Binding a helical, largely nonpolar surface of an ergosterol biosynthesis protein

A surface made mostly of hydrocarbon offers plenty of area to bury but few directional bonds to hold a partner in one orientation. This site on an ergosterol biosynthesis protein from leotiomyceta poses that problem, with helices that mix aromatic rings, aliphatic side chains and glycines.

Target sequence: MSFLTTLTSYLPQHEGVLPQWLLFISITSLFNTVQCYFTLHFNSQIYNAIPKSNTPPSKSTSQSYPPTTSATPLSSRTFGTWTLITAIVRLQAAYYISNPQIYQLGYATFIVAWLHFMGEWLVFGTAKMGKGLAGPAAVSTGTLIWMWMQWGFYVK

Starting minibinder, 63 residues: SVEEIIKELEELIEAVKKSKLSEIDKLFLTLFLSFMKEIVEEDGDPSIEIILAIYIISRAVNQ

Backbone model:
Amino acid sequence: MSFLTTLTSYLPQHEGVLPQWLLFISITSLFNTVQCYFTLHFNSQIYNAIPKSNTPPSKSTSQSYPPTTSATPLSSRTFGTWTLITAIVRLQAAYYISNPQIYQLGYATFIVAWLHFMGEWLVFGTAKMGKGLAGPAAVSTGTLIWMWMQWGFYVK
Amino acid sequence: SVEEIIKELEELIEAVKKSKLSEIDKLFLTLFLSFMKEIVEEDGDPSIEIILAIYIISRAVNQ
């Protein structure tokens, strides 16, 4: 058995493409977890606004320019930890997609993500639509609809 | 090799449209691949996530 054939045998074996899509998302989420622990860069692109309600009154005037992000090193690591948990769940969903409980759990992670990003964009004002938010918003919305439409195909 | 990645994404979108995948699978793959192409065109940076997506989706289309 060639090396390439062996690698292909580890991919999800269910019909359709959604399991492989979930595998892709889980793998990229693992990379993002590591990135969130080593740099603020990716979170600062998502959480690229500071709402006026969270700005303390003129407490620090020594900054050469105002901060442009609500992200902190701690919040970035917390986001990475959250991302790792969802990656584990979505990885299980990729390989056990016909299990109704696991399908539900994977689906729930996209609901939570969608609610979070929409809330930070539209309610809390910590995120403006831009390069950092567009990807997470598109993935959470698109995958949520895709899993909803494919529920009867994979479960049972 | 940004231009090569964009060309590979364009070719993969066409392969998805011509594939025997379900219409729902074609719809979402085309949508996400088009979105990835726009990101690469604007950023000029073919991330490892994009390369991984091309690999996984190419394998799915060819099965």

All structures and outcomes here are computed, so statements about binding describe predicted interfaces that no experiment has tested.

The starting design is the first baseline. Its second helix lays Phe28, Phe32 and Phe35 along the target helix spanning Ala134 to Gln150, while its Asp25 hydrogen bonds to the backbone of target Val17. Its third helix covers the area around target Phe24.

The first variant changes binder phenylalanine 32 to tyrosine and phenylalanine 35 to asparagine. Predicted affinity decreases sharply. In the baseline, Phe32 lies among target Trp21, Val139, Gly142 and Trp146, and Phe35 covers target Ala134, Gly135 and Ala138. The variant cannot be placed reliably on the target. Both edits bring polar groups to nonpolar patches, where shedding water is probably costly.

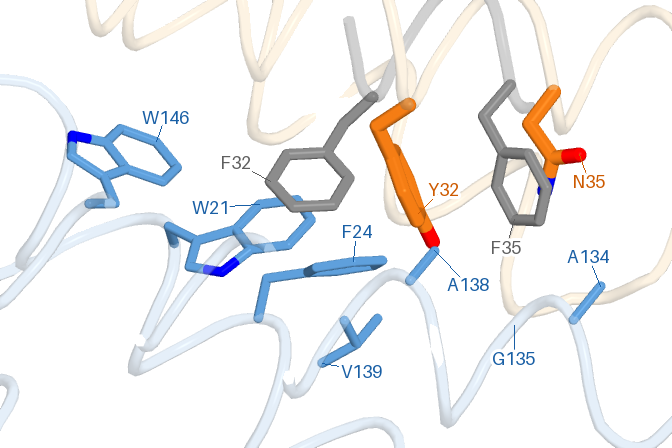
Binder phenylalanine 32 to tyrosine and phenylalanine 35 to asparagine, with old side chains gray, new ones orange, and target residues including Trp21, Ala138 and Trp146 blue. In every panel, a dashed line is a polar contact in that particular model; the description keeps to bonds found in a majority of the models.

Changing binder glutamate 10 to aspartate, alanine 53 to leucine and tyrosine 55 to phenylalanine increases predicted affinity. On the third helix, Leu53 keeps alanine's contact with target Phe24 and also reaches target Trp21. Phe55 rests against target Leu7, whereas the tyrosine only grazes target Leu4. Position 10, on the first helix, makes no lasting contact either way. The added nonpolar packing is the likely benefit, although nearby contacts also shift. This variant becomes the baseline.

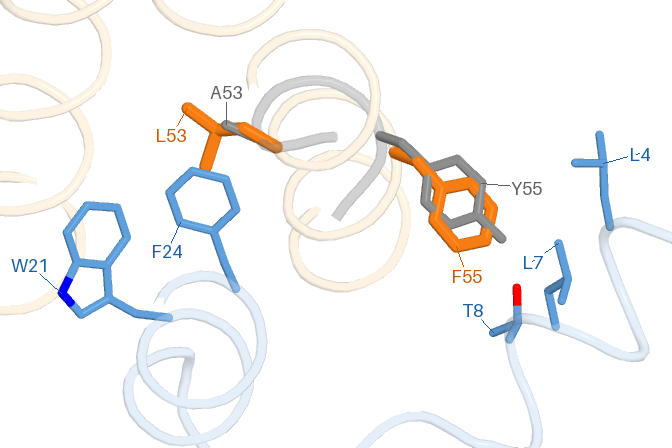
Binder tyrosine 55 to phenylalanine and alanine 53 to leucine, with target Leu4, Leu7, Trp21 and Phe24.

With binder aspartate 25 to isoleucine, leucine 29 to asparagine and leucine 53 to tryptophan, predicted affinity decreases greatly. No dependable binding arrangement emerges. Isoleucine cannot make the hydrogen bonds of Asp25 to target Val17 and Trp146, and asparagine is a polar replacement for a leucine that touches those same residues. Tryptophan may also be too large beside target Trp21 and Phe24.

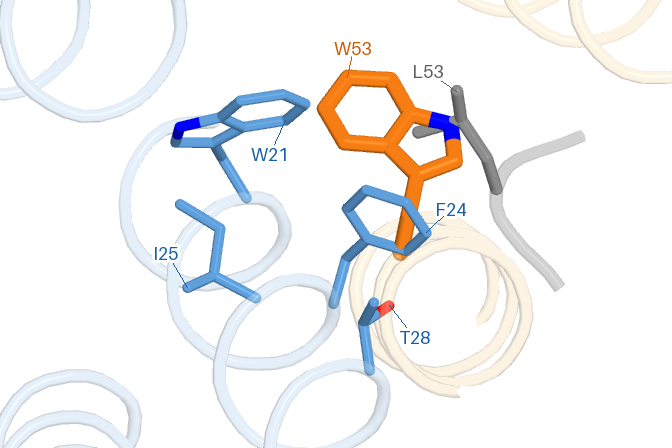
Binder leucine 53 to tryptophan, overlaid on the earlier design's pose beside target Trp21, Phe24, Ile25 and Thr28.

Binder phenylalanine 28 to methionine, paired with glutamate 49 to proline, decreases predicted affinity. Met28 keeps the ring's contacts with target Gly142 and Trp146 but misses Ile145 and Met149. Pro49 stays against target Thr28 and loses Phe31. Proline also lacks a backbone amide hydrogen and may disturb the binder's third helix, so the smaller footprint at position 28 need not be the cause.

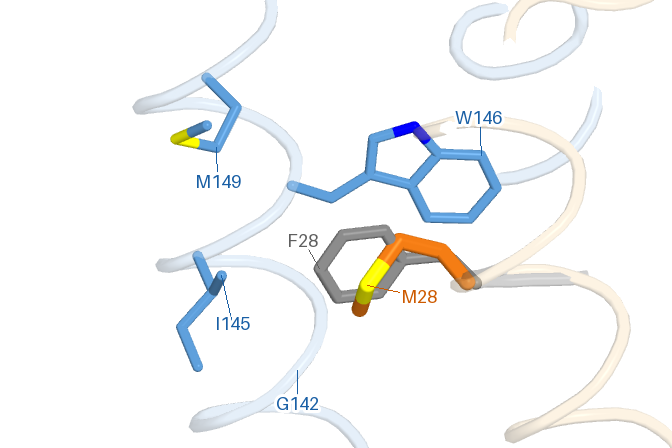
Binder phenylalanine 28 to methionine, with target Gly142, Ile145, Trp146 and Met149.

The next variant takes binder glutamate 49 to glutamine and leucine 52 to tyrosine, and predicted affinity decreases. Both positions keep their target partners: Thr28 and Phe31 for the first, Phe24 and Ile27 for the second. Farther along the helix, however, binder Ile56, Arg59 and Ala60 lose target Leu23, Leu11 and Gln20, respectively. The bulkier tyrosine may prop the helix away from the surface.

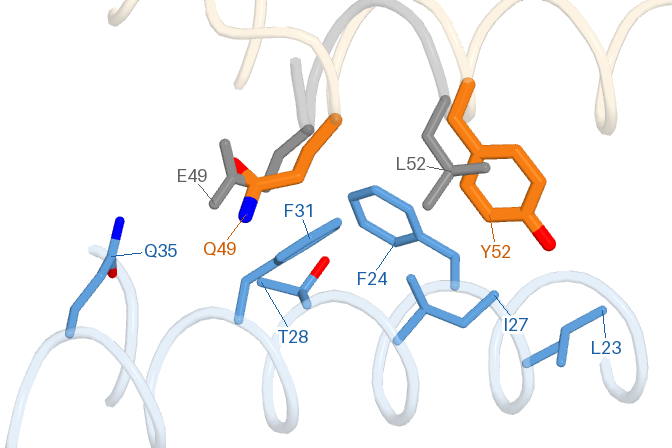
Binder glutamate 49 to glutamine and leucine 52 to tyrosine, with target Phe24, Ile27, Thr28 and Phe31.

Combining binder phenylalanine 28 to methionine with phenylalanine 32 to tryptophan brings a decrease in predicted affinity. Met28 again covers less surface, while Trp32 retains the old contacts and adds target Ala138. Yet binder Leu29 parts from target Trp146, and binder Ile56 and Ala60 from target Leu23 and Gln20. The larger ring may gain its local contact at the expense of the wider fit.

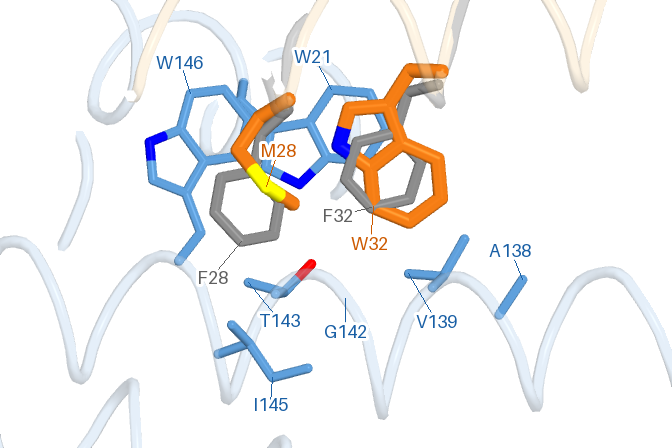
Binder phenylalanine 32 to tryptophan and phenylalanine 28 to methionine, with target Trp21, Ala138, Gly142 and Trp146.

Another variant carries binder isoleucine 24 to valine, phenylalanine 32 to leucine and phenylalanine 55 to isoleucine. Its predicted affinity decreases steeply, and its position on the target is uncertain. In the baseline, Ile24 meets target Met149 and Gln150, Phe32 lies over target Gly142, and Phe55 meets target Leu7. Each replacement is nonpolar but smaller, which suggests that size and shape matter as well as hydrophobicity.

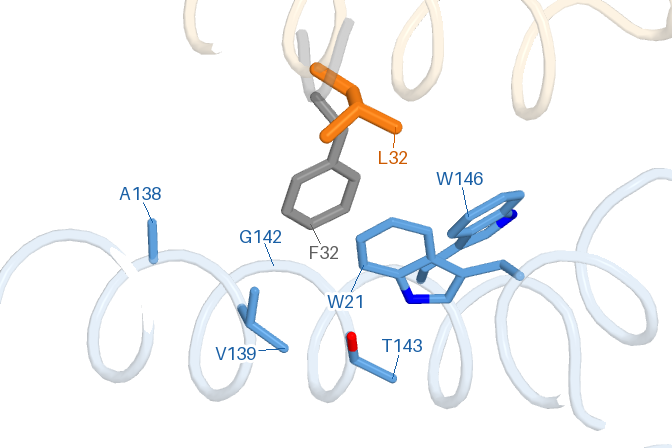
Binder phenylalanine 32 to leucine, with target Trp21, Val139, Gly142 and Trp146.

Binder isoleucine 24 to glutamine and leucine 53 to tyrosine together produce a large decrease in predicted affinity. There is no trustworthy model of the new contacts. Tyrosine may crowd target Trp21 and Phe24 where leucine fits, as suspected for tryptophan, but an effect of glutamine beside target Met149 and Gln150 cannot be excluded.

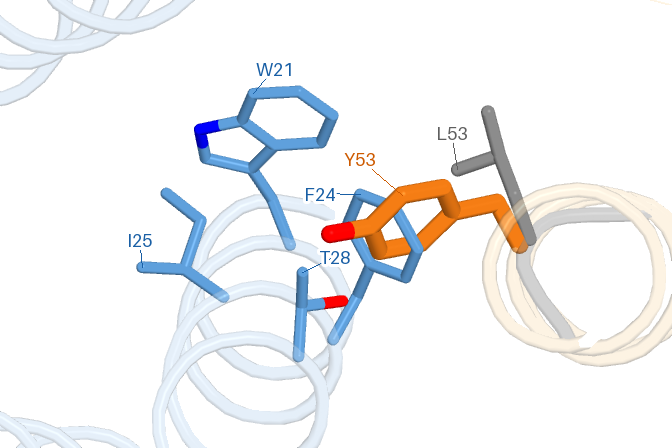
Binder leucine 53 to tyrosine, overlaid on the earlier design's pose beside target Trp21, Phe24, Ile25 and Thr28.

When the binder edits are aspartate 25 to asparagine and glutamate 49 to isoleucine, predicted affinity decreases sharply and the complex is poorly defined. Asparagine resembles aspartate in shape, but loses the charge and trades an accepting oxygen for a donor group, which could upset the hydrogen bonds to target Val17 and Trp146. Branched isoleucine may also fit badly against target Thr28 and Phe31.

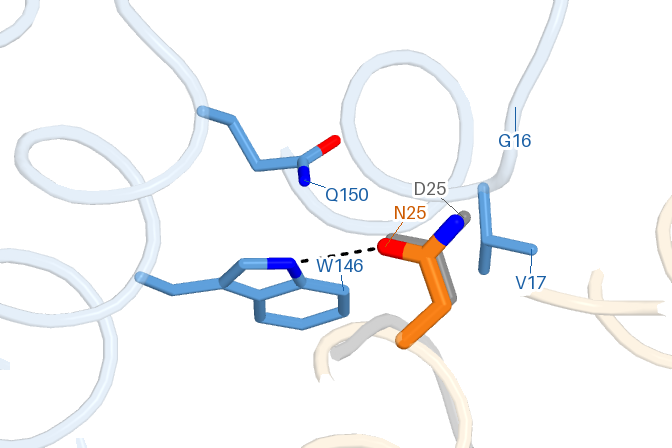
Binder aspartate 25 to asparagine, with target Gly16, Val17, Trp146 and Gln150.

Taking binder aspartate 25 to glutamate and phenylalanine 28 to glutamate greatly decreases predicted affinity, leaving no convincing placement. Position 25 keeps its charge, but the longer side chain may misalign its hydrogen bonds. At position 28, a carboxylate replaces the ring that covers target Gly142, Ile145, Trp146 and Met149, probably an unfavorable setting for a charge.

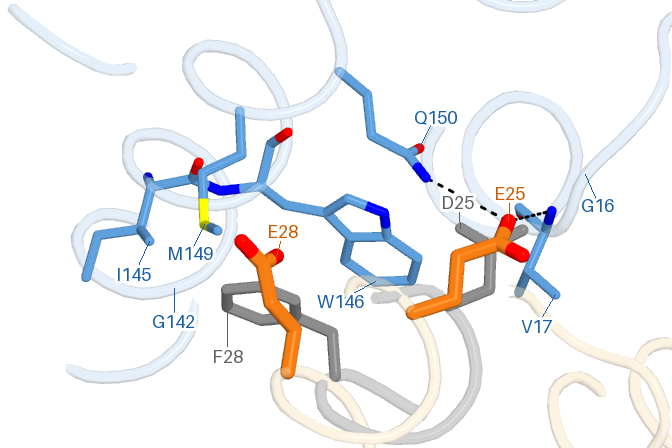
Binder phenylalanine 28 to glutamate and aspartate 25 to glutamate, with target Val17, Ile145, Trp146 and Met149.

A variant with binder phenylalanine 28 to methionine, phenylalanine 32 to glutamine and glutamate 49 to proline shows decreased predicted affinity. Gln32 holds only target Trp21, giving up Val139, Gly142 and Trp146. Met28 loses target Met149, and Pro49 loses target Phe31. Thinner packing is a plausible cause, though a defined complex evidently survives without a ring at position 32.

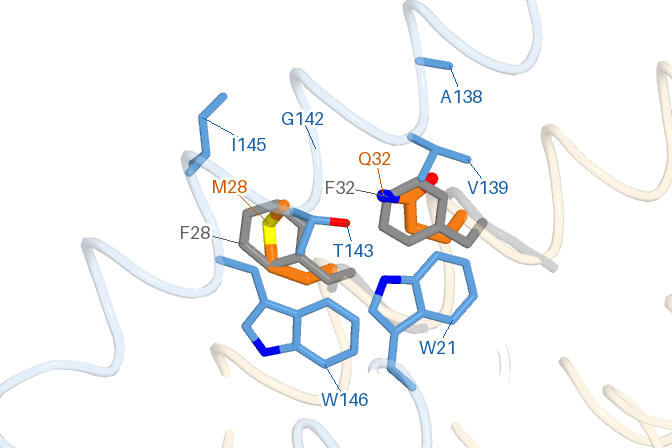
Binder phenylalanine 32 to glutamine and phenylalanine 28 to methionine, with target Trp21, Val139, Gly142 and Trp146.

With binder leucine 21 to phenylalanine and isoleucine 48 to phenylalanine, predicted affinity increases. Leu21, in a loop, has no persistent contact in the baseline, whereas Phe21 reaches target Val17. Phe48 meets target Phe31 as isoleucine does, now pairing two aromatic rings. Binder Asp25 gains packing against target Trp146, while binder Glu49 leaves target Phe31. Either new ring could supply the benefit, and both pass into the new baseline.

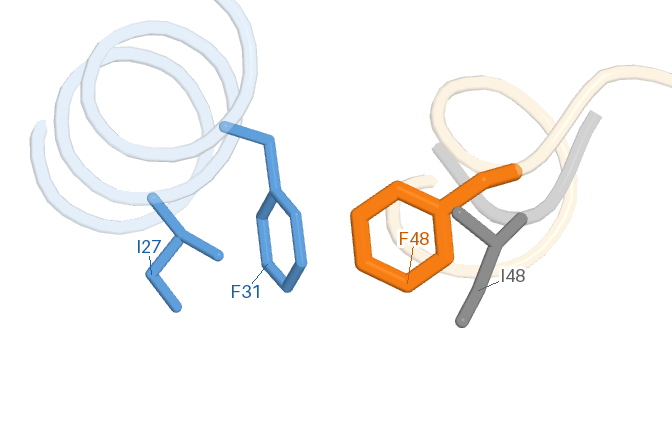
Binder isoleucine 48 to phenylalanine, with target Ile27 and Phe31.

Binder isoleucine 24 to threonine, together with glutamine 63 to arginine, increases predicted affinity. Thr24 preserves the contacts with target Met149 and Gln150. At the binder's C terminus, Gln63 only brushes target Thr8, but Arg63 hydrogen bonds to the backbone of target Pro12 and His14. Arginine's long reach and donor groups suit the carbonyls of a loop, making it the likelier contributor, although it is not tested alone. The baseline takes on both edits.

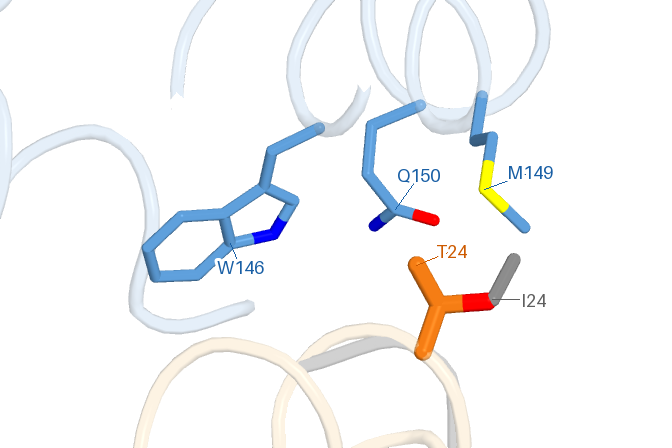
Binder isoleucine 24 to threonine, with target Trp146, Met149 and Gln150.

The following variant changes binder phenylalanine 35 to leucine and isoleucine 56 to alanine. The decrease in predicted affinity is large. Leu35 merely skims target Ala134, Gly135 and Ala138, and Ala56 loses isoleucine's hold on target Gln20, Leu23 and Phe24. Binder Met36 also leaves target Phe24, and binder Asp25 loses its packing against target Trp146 and its hydrogen bond to Gln150. Shrinking side chains on both contacting helices appears to loosen the interface broadly.

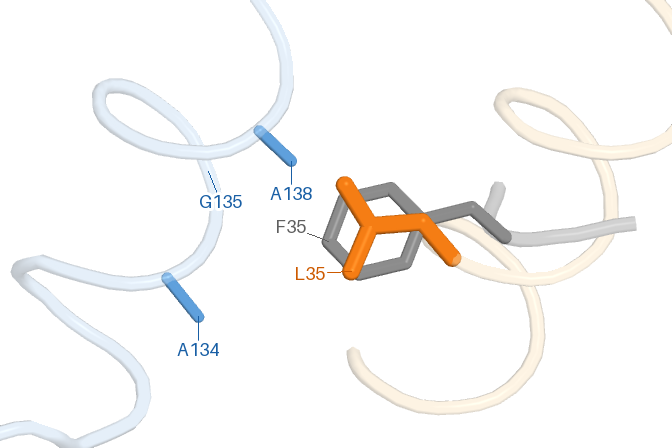
Binder phenylalanine 35 to leucine, with target Ala134, Gly135 and Ala138.

Changing binder lysine 7 to arginine and phenylalanine 28 to methionine leaves predicted affinity about the same. Neither side chain at position 7 engages the target. Met28 gives up target Ile145 and Met149 but still covers Gly142 and Trp146, which seems sufficient in this baseline. The earlier decreases involving Met28 may therefore owe more to the accompanying edits. The baseline is retained.

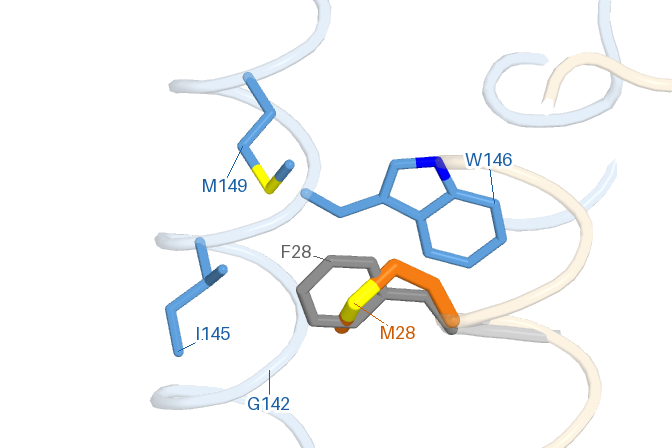
Binder phenylalanine 28 to methionine, beside target Gly142, Ile145, Trp146 and Met149.

For binder phenylalanine 28 to methionine, methionine 36 to phenylalanine and arginine 59 to glutamate, predicted affinity is essentially unchanged. Met28 shows the same reduced footprint, Phe36 touches target Trp21 as well as Phe24, and binder Glu49 loses target Phe24. Despite the reversed charge, Glu59 still hydrogen bonds to target Thr8 and lies against Leu11. Small gains and losses may cancel, and none of these edits is carried forward.

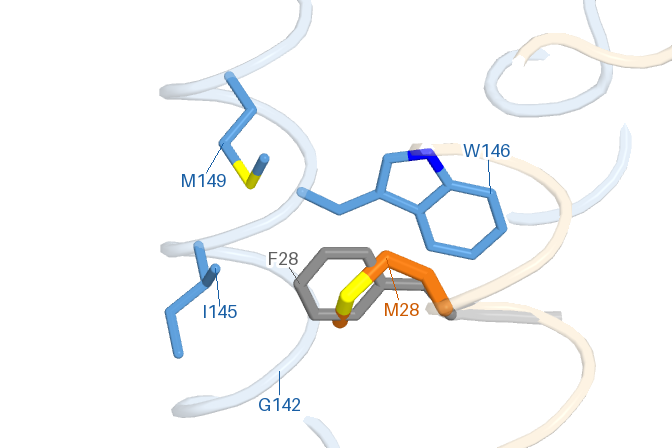
Binder phenylalanine 28 to methionine, shown with target Gly142, Ile145, Trp146 and Met149.

Binder aspartate 43 to tryptophan and leucine 53 to glutamate together decrease predicted affinity steeply, with no reliable bound structure. Asp43 has only a marginal contact with target Lys131 in the baseline, whereas Leu53 sits against target Trp21 and Phe24. A charge beside those rings is a plausible cause, though the bulky tryptophan may contribute.

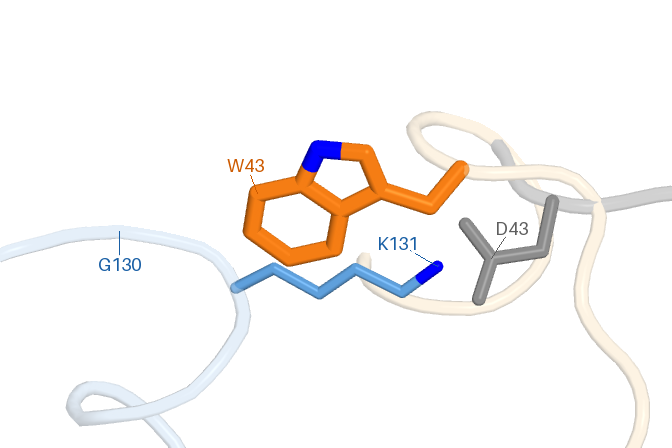
Binder aspartate 43 to tryptophan, with target Gly130 and Lys131.

The best design overall is the baseline carrying Asp10, Phe21, Thr24, Phe48, Leu53, Phe55 and Arg63. Its predicted affinity is far higher than that of the starting design, and its interface is modelled with confidence.

Final sequence: SVEEIIKELDELIEAVKKSKFSETDKLFLTLFLSFMKEIVEEDGDPSFEIILLIFIISRAVNR

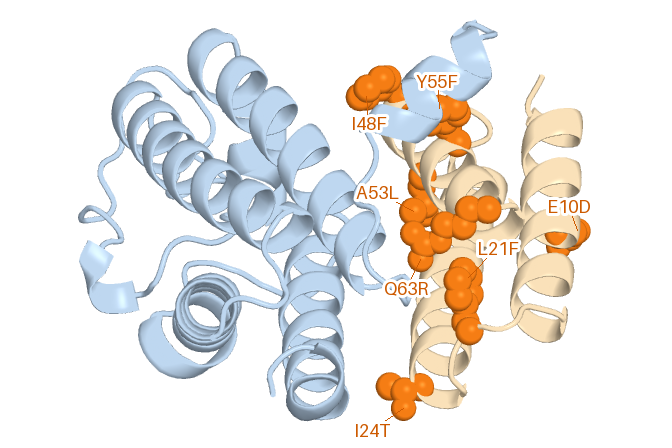
The whole final complex, with the target pale blue, the binder pale orange, and side chains that differ from the start as orange spheres.

Against this target, the predictions favor closely fitted nonpolar side chains on two binder helices. On the second helix, they favor phenylalanine at positions 32 and 35, where target glycines and alanines leave room for rings, and retain Leu29 against target Val17 and Trp146. Position 28 can take phenylalanine or methionine. On the third helix, they favor medium aliphatic residues, Leu52, Leu53 and Ile56, around target Phe24. Binder Phe21, Phe48 and Phe55 extend the packing to target Val17, Phe31 and Leu7.

The favored polar contacts are made by binder Asp25, which bonds to the target's Val17 backbone, Trp146 and Gln150, and binder Arg63, which reaches the backbone of a target loop. The predictions argue against replacing Asp25, placing polar groups at positions 32 and 35, shrinking the central nonpolar side chains, or introducing proline at 49, tyrosine at 52, or a large ring or negative charge at 53. Because every variant combines edits, these preferences are inferences, firmest where several variants point the same way.